Mutating a minibinder against the bacterial toxin YoeB

Target sequence: MITILKSSRYQKERDKFAKGDTKRGNALIKTLQKFSKNPAYPSLNLEKLGGTKLWTIRIDKGNRLFFSWIDDNTIILVDIGKHDKYRKY

Starting binder, 69 residues: MSEKYEIIADIMYVLLKRAKSPEERKKIKKIGIERLKDMGGGSKEDVKKLFKAYEEHKKKVEKEEEEEQ

This is the structural model for those sequences.
């Protein structure tokens, strides 16, 4: 029962990530579905980024979804990118 | 309330925006319905709600683009 808000940055990165690529679009849908059922689902590899308010979960081998908790039942999606993108934060 | 439909609808919009043929659009819609069934849905009513969420998303995006002009 988690509410999922979407930042402008996430929406731009989502569009770039899935543009012309049904496999990536499908993977992102599945990732968000798993998250909404159980944020601790093992394949999501939920991780908090030290020194920030950001968390990540795994979309596929090379790509992470970056988000922040707003409250116990609400997140805001912030970014999509490679694992090393956390260095910008 | 409608997160299960919005999760699919938002991404389905991105995919359909770049689709170039009726066959590609049909495939993408089928993927959306398959993902809906994964959530325990897939009834005629669930499919109607999915495409309603898709249309609402499309309308919102197009309005935001218009207002930025």

The site on YoeB comprised an N-terminal strand and the helices and loop running from Gln11 to Ser36. The binder's first helix laid Ile7, Ile8 and Ile11 against a hydrophobic patch formed by target Ile4, Leu28, Ile29 and Leu32, while its Glu6 and Asp10 paired with target Lys6. Its second helix reached target Asn26, Lys30 and Gln33 through Arg35 and Met39. All structures and binding effects here were computed rather than measured, and may be mistaken. Each step mutated the template, the best binder so far, and was judged against it.

The first step changed isoleucine 7 to lysine, and predicted engagement of the target waned sharply. Ile7 had nestled among target Ile4, Ile29 and Leu32, whereas the variant could not be placed reliably. Burying a charge among these hydrocarbon side chains was probably too costly.

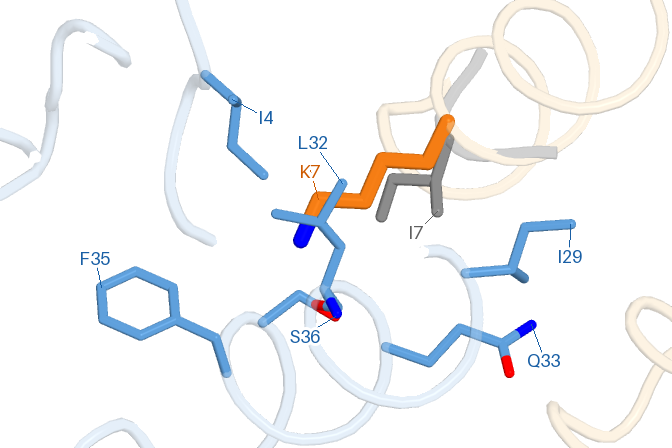
Isoleucine 7 to lysine, overlaid on the template's pose near target Ile4, Ile29 and Leu32, with the old side chain gray, the new one orange and target residues blue. In every panel, a dashed line is a polar contact in that particular model; some don't hold up in repeat predictions, and the text doesn't count them.

With glutamate 3 to arginine, isoleucine 28 to leucine and isoleucine 31 to methionine, predicted affinity decreased. Arg3 traded contact with target Thr3 and Ile4 for Met1 and the Ile2 backbone, Leu28 stayed against target Thr22, and Met31 reached target Asn26 and Ile29. Binder Ile7 lost target Ile4, so a looser hold on the strand may have outweighed the gains.

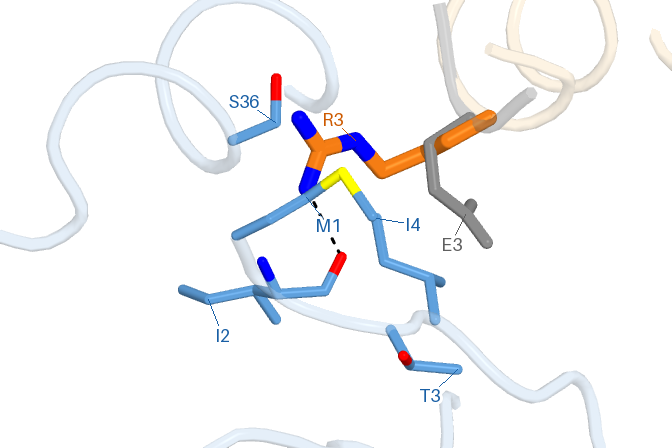
Glutamate 3 to arginine beside target Met1, Ile2, Thr3 and Ile4.

Methionine 39 to tryptophan was flagged as probably tighter than the template. Methionine had rested only on target Gln33, but the indole ring also covered Ile29, Leu32 and Ser36, apparently extending the buried hydrophobic surface. This variant became the template.

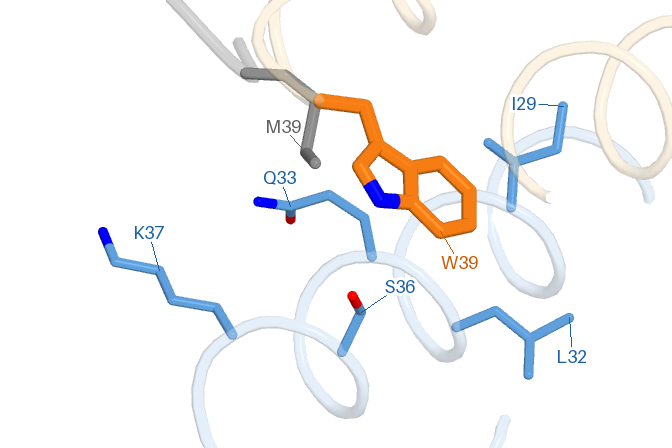
Methionine 39 to tryptophan with target Ile29, Leu32, Gln33 and Ser36.

When arginine 35 to tyrosine was applied, binding was expected to weaken greatly. The ring lay against target Asn26 and Ile29 but gave up arginine's hydrogen bond to Asn26 and its contact with Lys30. A rigid aromatic group seemed to suit this polar rim poorly, even though it removed a like-charge pairing.

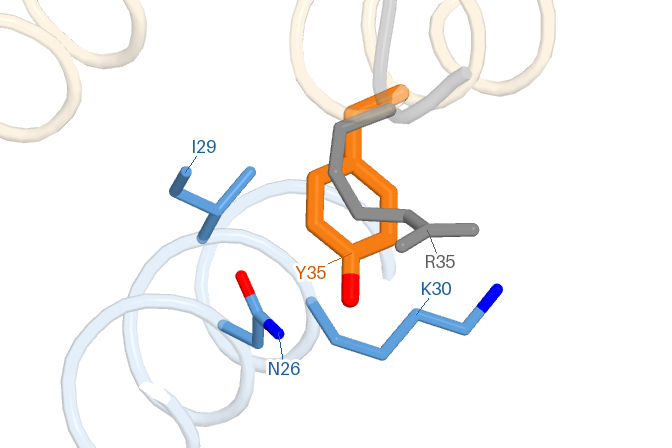
Arginine 35 to tyrosine near target Asn26, Ile29 and Lys30.

The computed verdict on aspartate 10 to leucine, arginine 35 to proline and aspartate 38 to methionine was greatly reduced binding. No dependable complex emerged. Leucine could not replace the salt bridges from Asp10 to target Lys6 and Arg14, and proline may have disrupted the second helix.

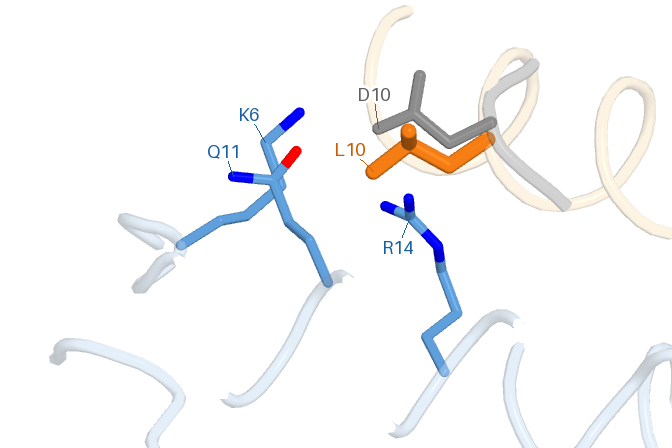
Aspartate 10 to leucine, overlaid on the template's pose near target Lys6 and Arg14.

After arginine 35 to isoleucine, aspartate 38 to glutamine and tryptophan 39 to threonine, modelled engagement fell steeply. The binder shifted to another pose, with Gln38 against target Lys53, Ile35 grazing it and Thr39 lacking a stable partner. The second helix had plausibly lost its anchors.

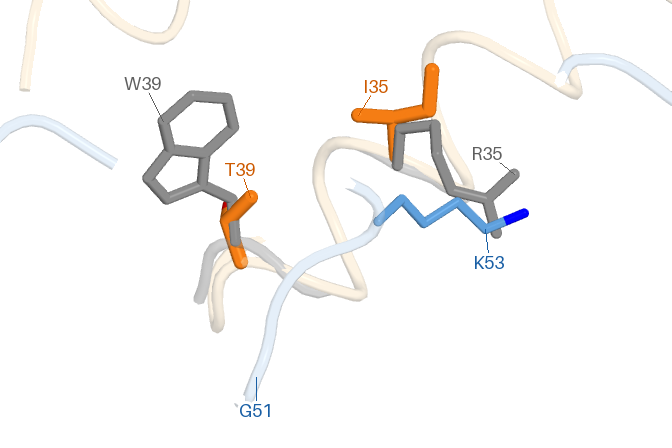
Tryptophan 39 to threonine and arginine 35 to isoleucine, with the old binder overlaid on the new pose near target Gly51 and Lys53.

Following isoleucine 11 to valine, arginine 18 to tyrosine and isoleucine 31 to asparagine, predicted affinity increased. Val11 kept target Arg14, Gly25 and Ile29 while releasing Leu28. Tyr18 lay against target Lys19 without arginine's repelling charge, and Asn31 hydrogen-bonded to target Asn26, which isoleucine had only brushed. The credit could not be divided, and all three mutations entered the template.

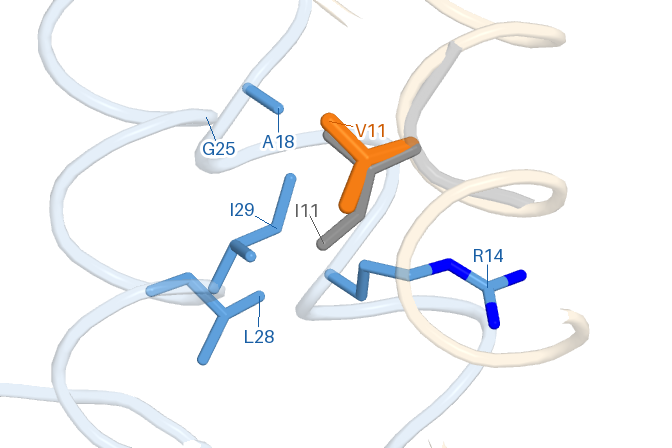
Isoleucine 11 to valine among target Arg14, Gly25, Leu28 and Ile29.

Isoleucine 8 to serine came out as probably far looser. Isoleucine had pressed against target Ile29, whereas the small, polar serine scarcely reached it, and binder Asn31 lost its hydrogen bond. Covering Ile29 appeared to need a larger, nonpolar side chain.

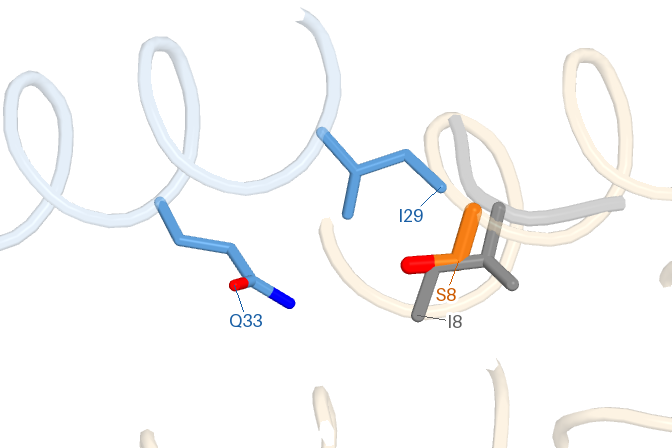
Isoleucine 8 to serine beside target Ile29 and Gln33.

With isoleucine 7 to proline, arginine 25 to lysine and arginine 35 to asparagine, binding was expected to weaken. Pro7 kept target Leu32 but lost Ile4, and position 25 remained off the interface. Asn35 hydrogen-bonded to target Asn26 and Lys30, which perhaps failed to offset a proline in the first helix.

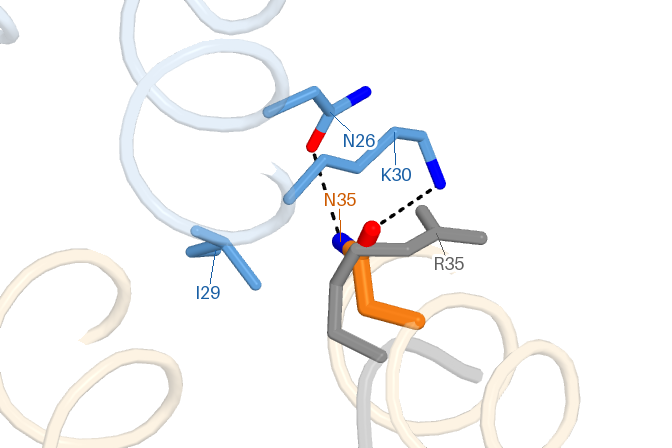
Arginine 35 to asparagine with target Asn26, Ile29 and Lys30.

For lysine 4 to glutamine, aspartate 10 to glutamate and aspartate 38 to lysine, the predicted verdict was reduced binding. Gln4 merely skimmed target Met1, and Glu10 preserved the salt bridges. Lys38 lost the backbone hydrogen bond with target Gln33 and brought positive charge toward a lysine-rich face, making it the likelier cause.

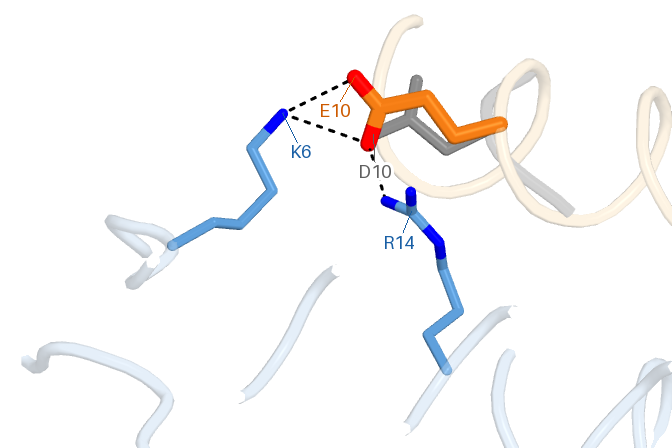
Aspartate 10 to glutamate with target Lys6 and Arg14.

On combining arginine 35 to asparagine, aspartate 38 to lysine and tryptophan 39 to methionine, computed engagement waned sharply. Asn35 touched only target Ile29, Lys38 found no lasting partner, and Met39 retreated to target Gln33. Uncovering target Leu32 and part of Ile29 probably contributed.

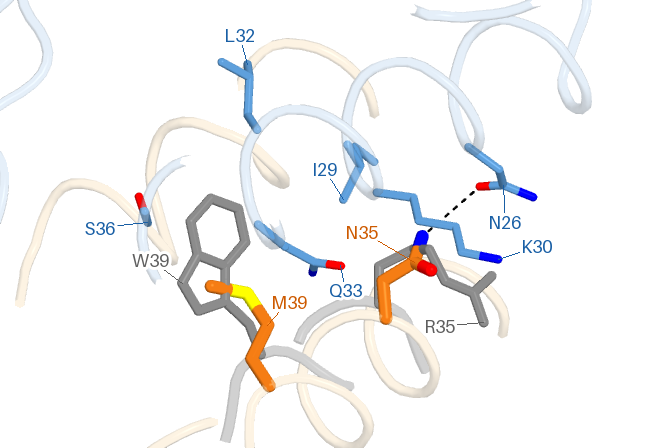
Arginine 35 to asparagine and tryptophan 39 to methionine near target Ile29, Leu32 and Gln33.

Predicted affinity after valine 14 to isoleucine, asparagine 31 to glycine and aspartate 38 to tryptophan was lower. Ile14 kept target Asp15 but lost Lys19, while Trp38 leaned on target Gln33. Gly31 forfeited the hydrogen bond to target Asn26 and, as a poor helix former, may have loosened the second helix.

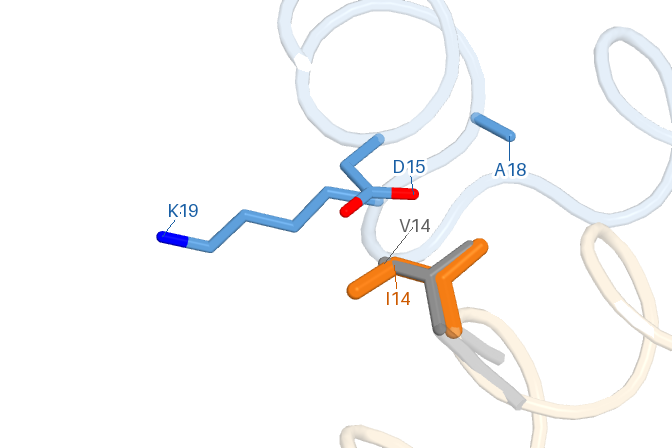
Valine 14 to isoleucine beside target Asp15, Ala18 and Lys19.

Isoleucine 8 to leucine, leucine 15 to isoleucine and arginine 35 to aspartate together registered as probably much looser. Leu8 still met target Ile29, Ile15 kept target Thr22 but not Asp21, and Asp35 formed a salt bridge with target Lys30. That pairing evidently did not compensate for other changes, including lost contacts from binder Ile7 to target Leu32 and binder Asn31 to target Asn26.

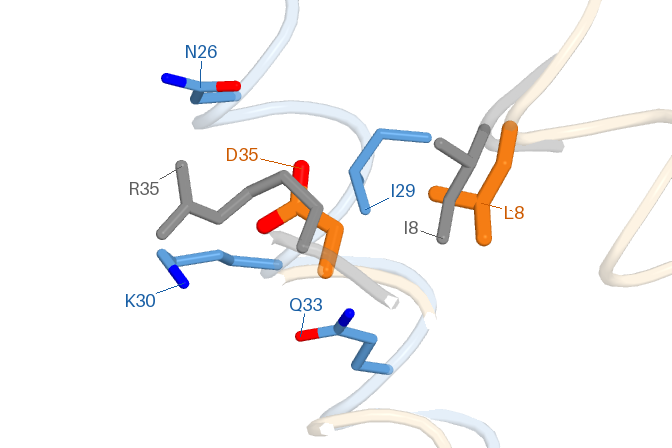
Arginine 35 to aspartate and isoleucine 8 to leucine near target Asn26, Ile29 and Lys30.

When aspartate 10 to glutamate, asparagine 31 to isoleucine and arginine 35 to asparagine were applied, binding was expected to stay about the same. Glu10 retained the salt bridges. Ile31 could only lean on target Asn26, but Asn35 hydrogen-bonded to it and to Lys30, seemingly taking over that polar role. The template was retained.

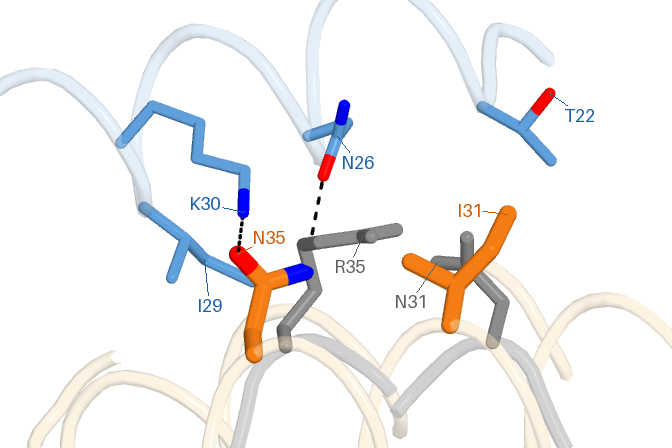
Arginine 35 to asparagine and asparagine 31 to isoleucine with target Thr22, Asn26 and Lys30.

The modelled verdict on valine 11 to isoleucine, tryptophan 39 to methionine and histidine 57 to tyrosine was reduced binding. Ile11 regained target Leu28, and Tyr57, in the third helix, hydrogen-bonded to target Arg14. Met39, however, abandoned target Ile29 and Leu32, consistent with the earlier value of tryptophan.

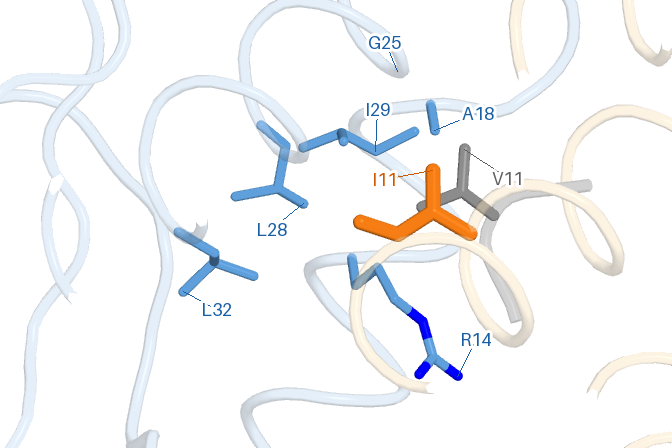
Valine 11 to isoleucine among target Arg14, Gly25, Leu28 and Ile29.

With glutamate 6 to aspartate, leucine 15 to glutamate and aspartate 38 to proline, predicted engagement dropped markedly. The shorter Asp6 lost the salt bridge to target Lys6, and Glu15 only grazed the surface around target Asp21 and Thr22 where leucine had sat. Pro38 touched target Gln33 without the former hydrogen bond. Both an acid near Asp21 and a helical proline were plausible liabilities.

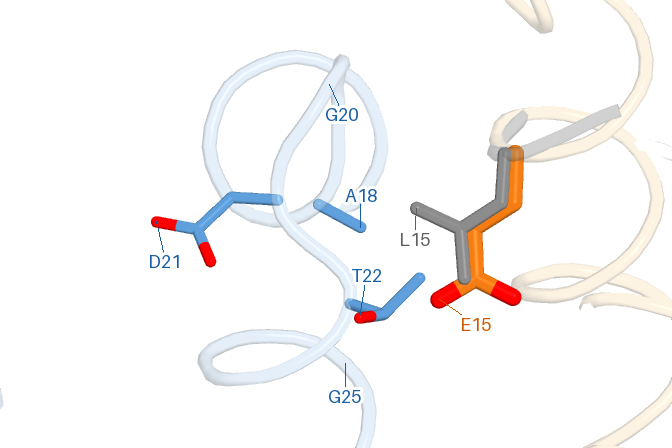
Leucine 15 to glutamate near target Ala18, Asp21, Thr22 and Gly25.

Following valine 11 to isoleucine, tyrosine 18 to lysine and tryptophan 39 to methionine, computed affinity decreased greatly. The binder relocated, placing Ile11 on target Ile76 and Val78, Lys18 on target Leu5, and Met39 on target Thr52 and Tyr89. Losing the indole while restoring positive charge near target Lys19 may have disfavored the original pose.

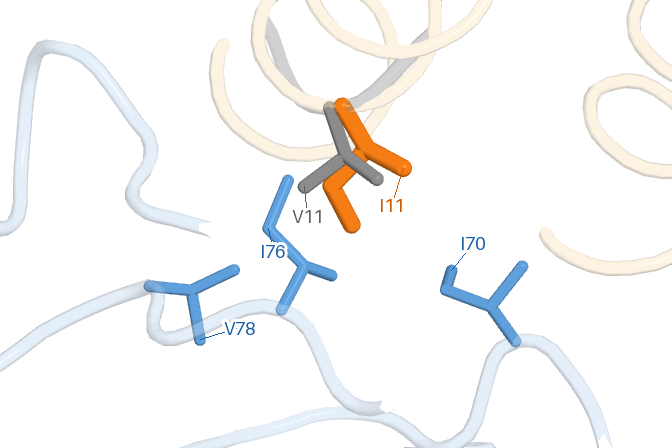
Valine 11 to isoleucine, with the old binder overlaid on the new pose near target Ile70, Ile76 and Val78.

Glutamate 3 to phenylalanine, isoleucine 8 to valine and valine 14 to threonine were jointly flagged as probably looser. Phe3 spread from target Ile4 onto Ile2, Thr3 and Ser36, Val8 kept target Ile29, and Thr14 hydrogen-bonded to target Asp15. Binder Ile7 lost target Ile4, but the contacts did not clearly explain the decline.

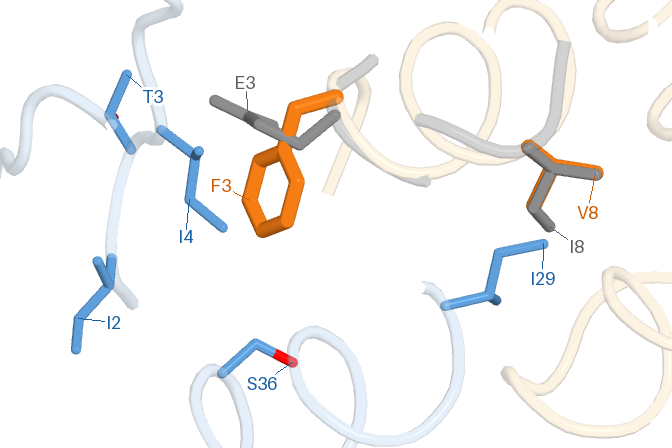
Glutamate 3 to phenylalanine and isoleucine 8 to valine near target Ile2, Ile4, Ile29 and Ser36.

Once glutamate 6 to aspartate, arginine 35 to glutamate and aspartate 38 to leucine were applied, binding was expected to persist essentially unchanged. Asp6 again fell short of a salt bridge with target Lys6, while Glu35 formed one with target Lys30 and hydrogen-bonded to Gln33, against which Leu38 rested. Gains and losses may have cancelled, and the template stood.

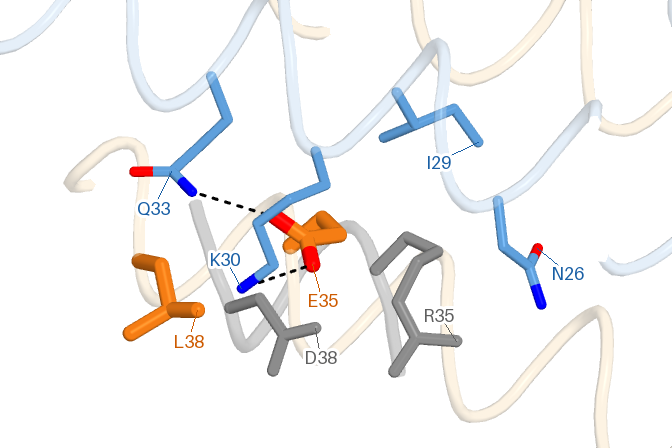
Arginine 35 to glutamate and aspartate 38 to leucine with target Ile29, Lys30 and Gln33.

The best design overall carried methionine 39 to tryptophan, isoleucine 11 to valine, arginine 18 to tyrosine and isoleucine 31 to asparagine. It was predicted to bind better than the starting binder, with a confidently modelled interface.

Final sequence: MSEKYEIIADVMYVLLKYAKSPEERKKIKKNGIERLKDWGGGSKEDVKKLFKAYEEHKKKVEKEEEEEQ

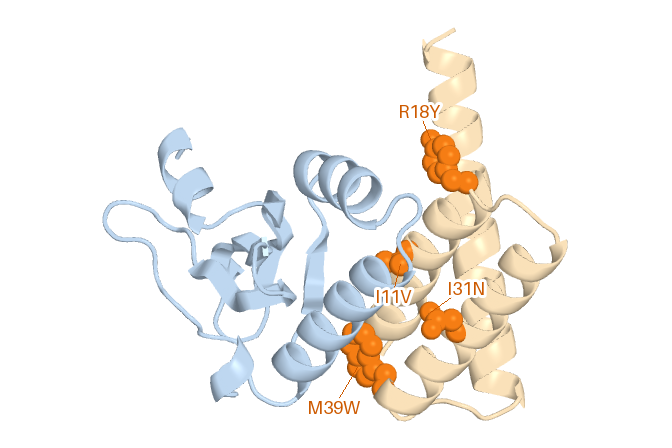
The final complex, with the target pale blue, the binder pale orange and the mutated side chains as orange spheres.

The predictions favored a binder that covered target Ile4, Ile29 and Leu32 with isoleucines at positions 7 and 8, a compact hydrophobic residue at 11 and tryptophan at 39. Around that core, the preferred design had acids at 6 and 10 facing target Lys6 and Arg14, nonpolar residues at 14 and 15, and neutral tyrosine at 18 beside target Lys19. On the rim, asparagine at 31 or 35 could hydrogen-bond to target Asn26, and position 35 accepted arginine or, in some combinations, asparagine or glutamate. The clearest things to avoid were lysine at 7, serine at 8, tyrosine at 35 and a smaller residue at 39. Helical prolines and lysine at 18 or 38 also accompanied weaker predicted binding, though only alongside other mutations.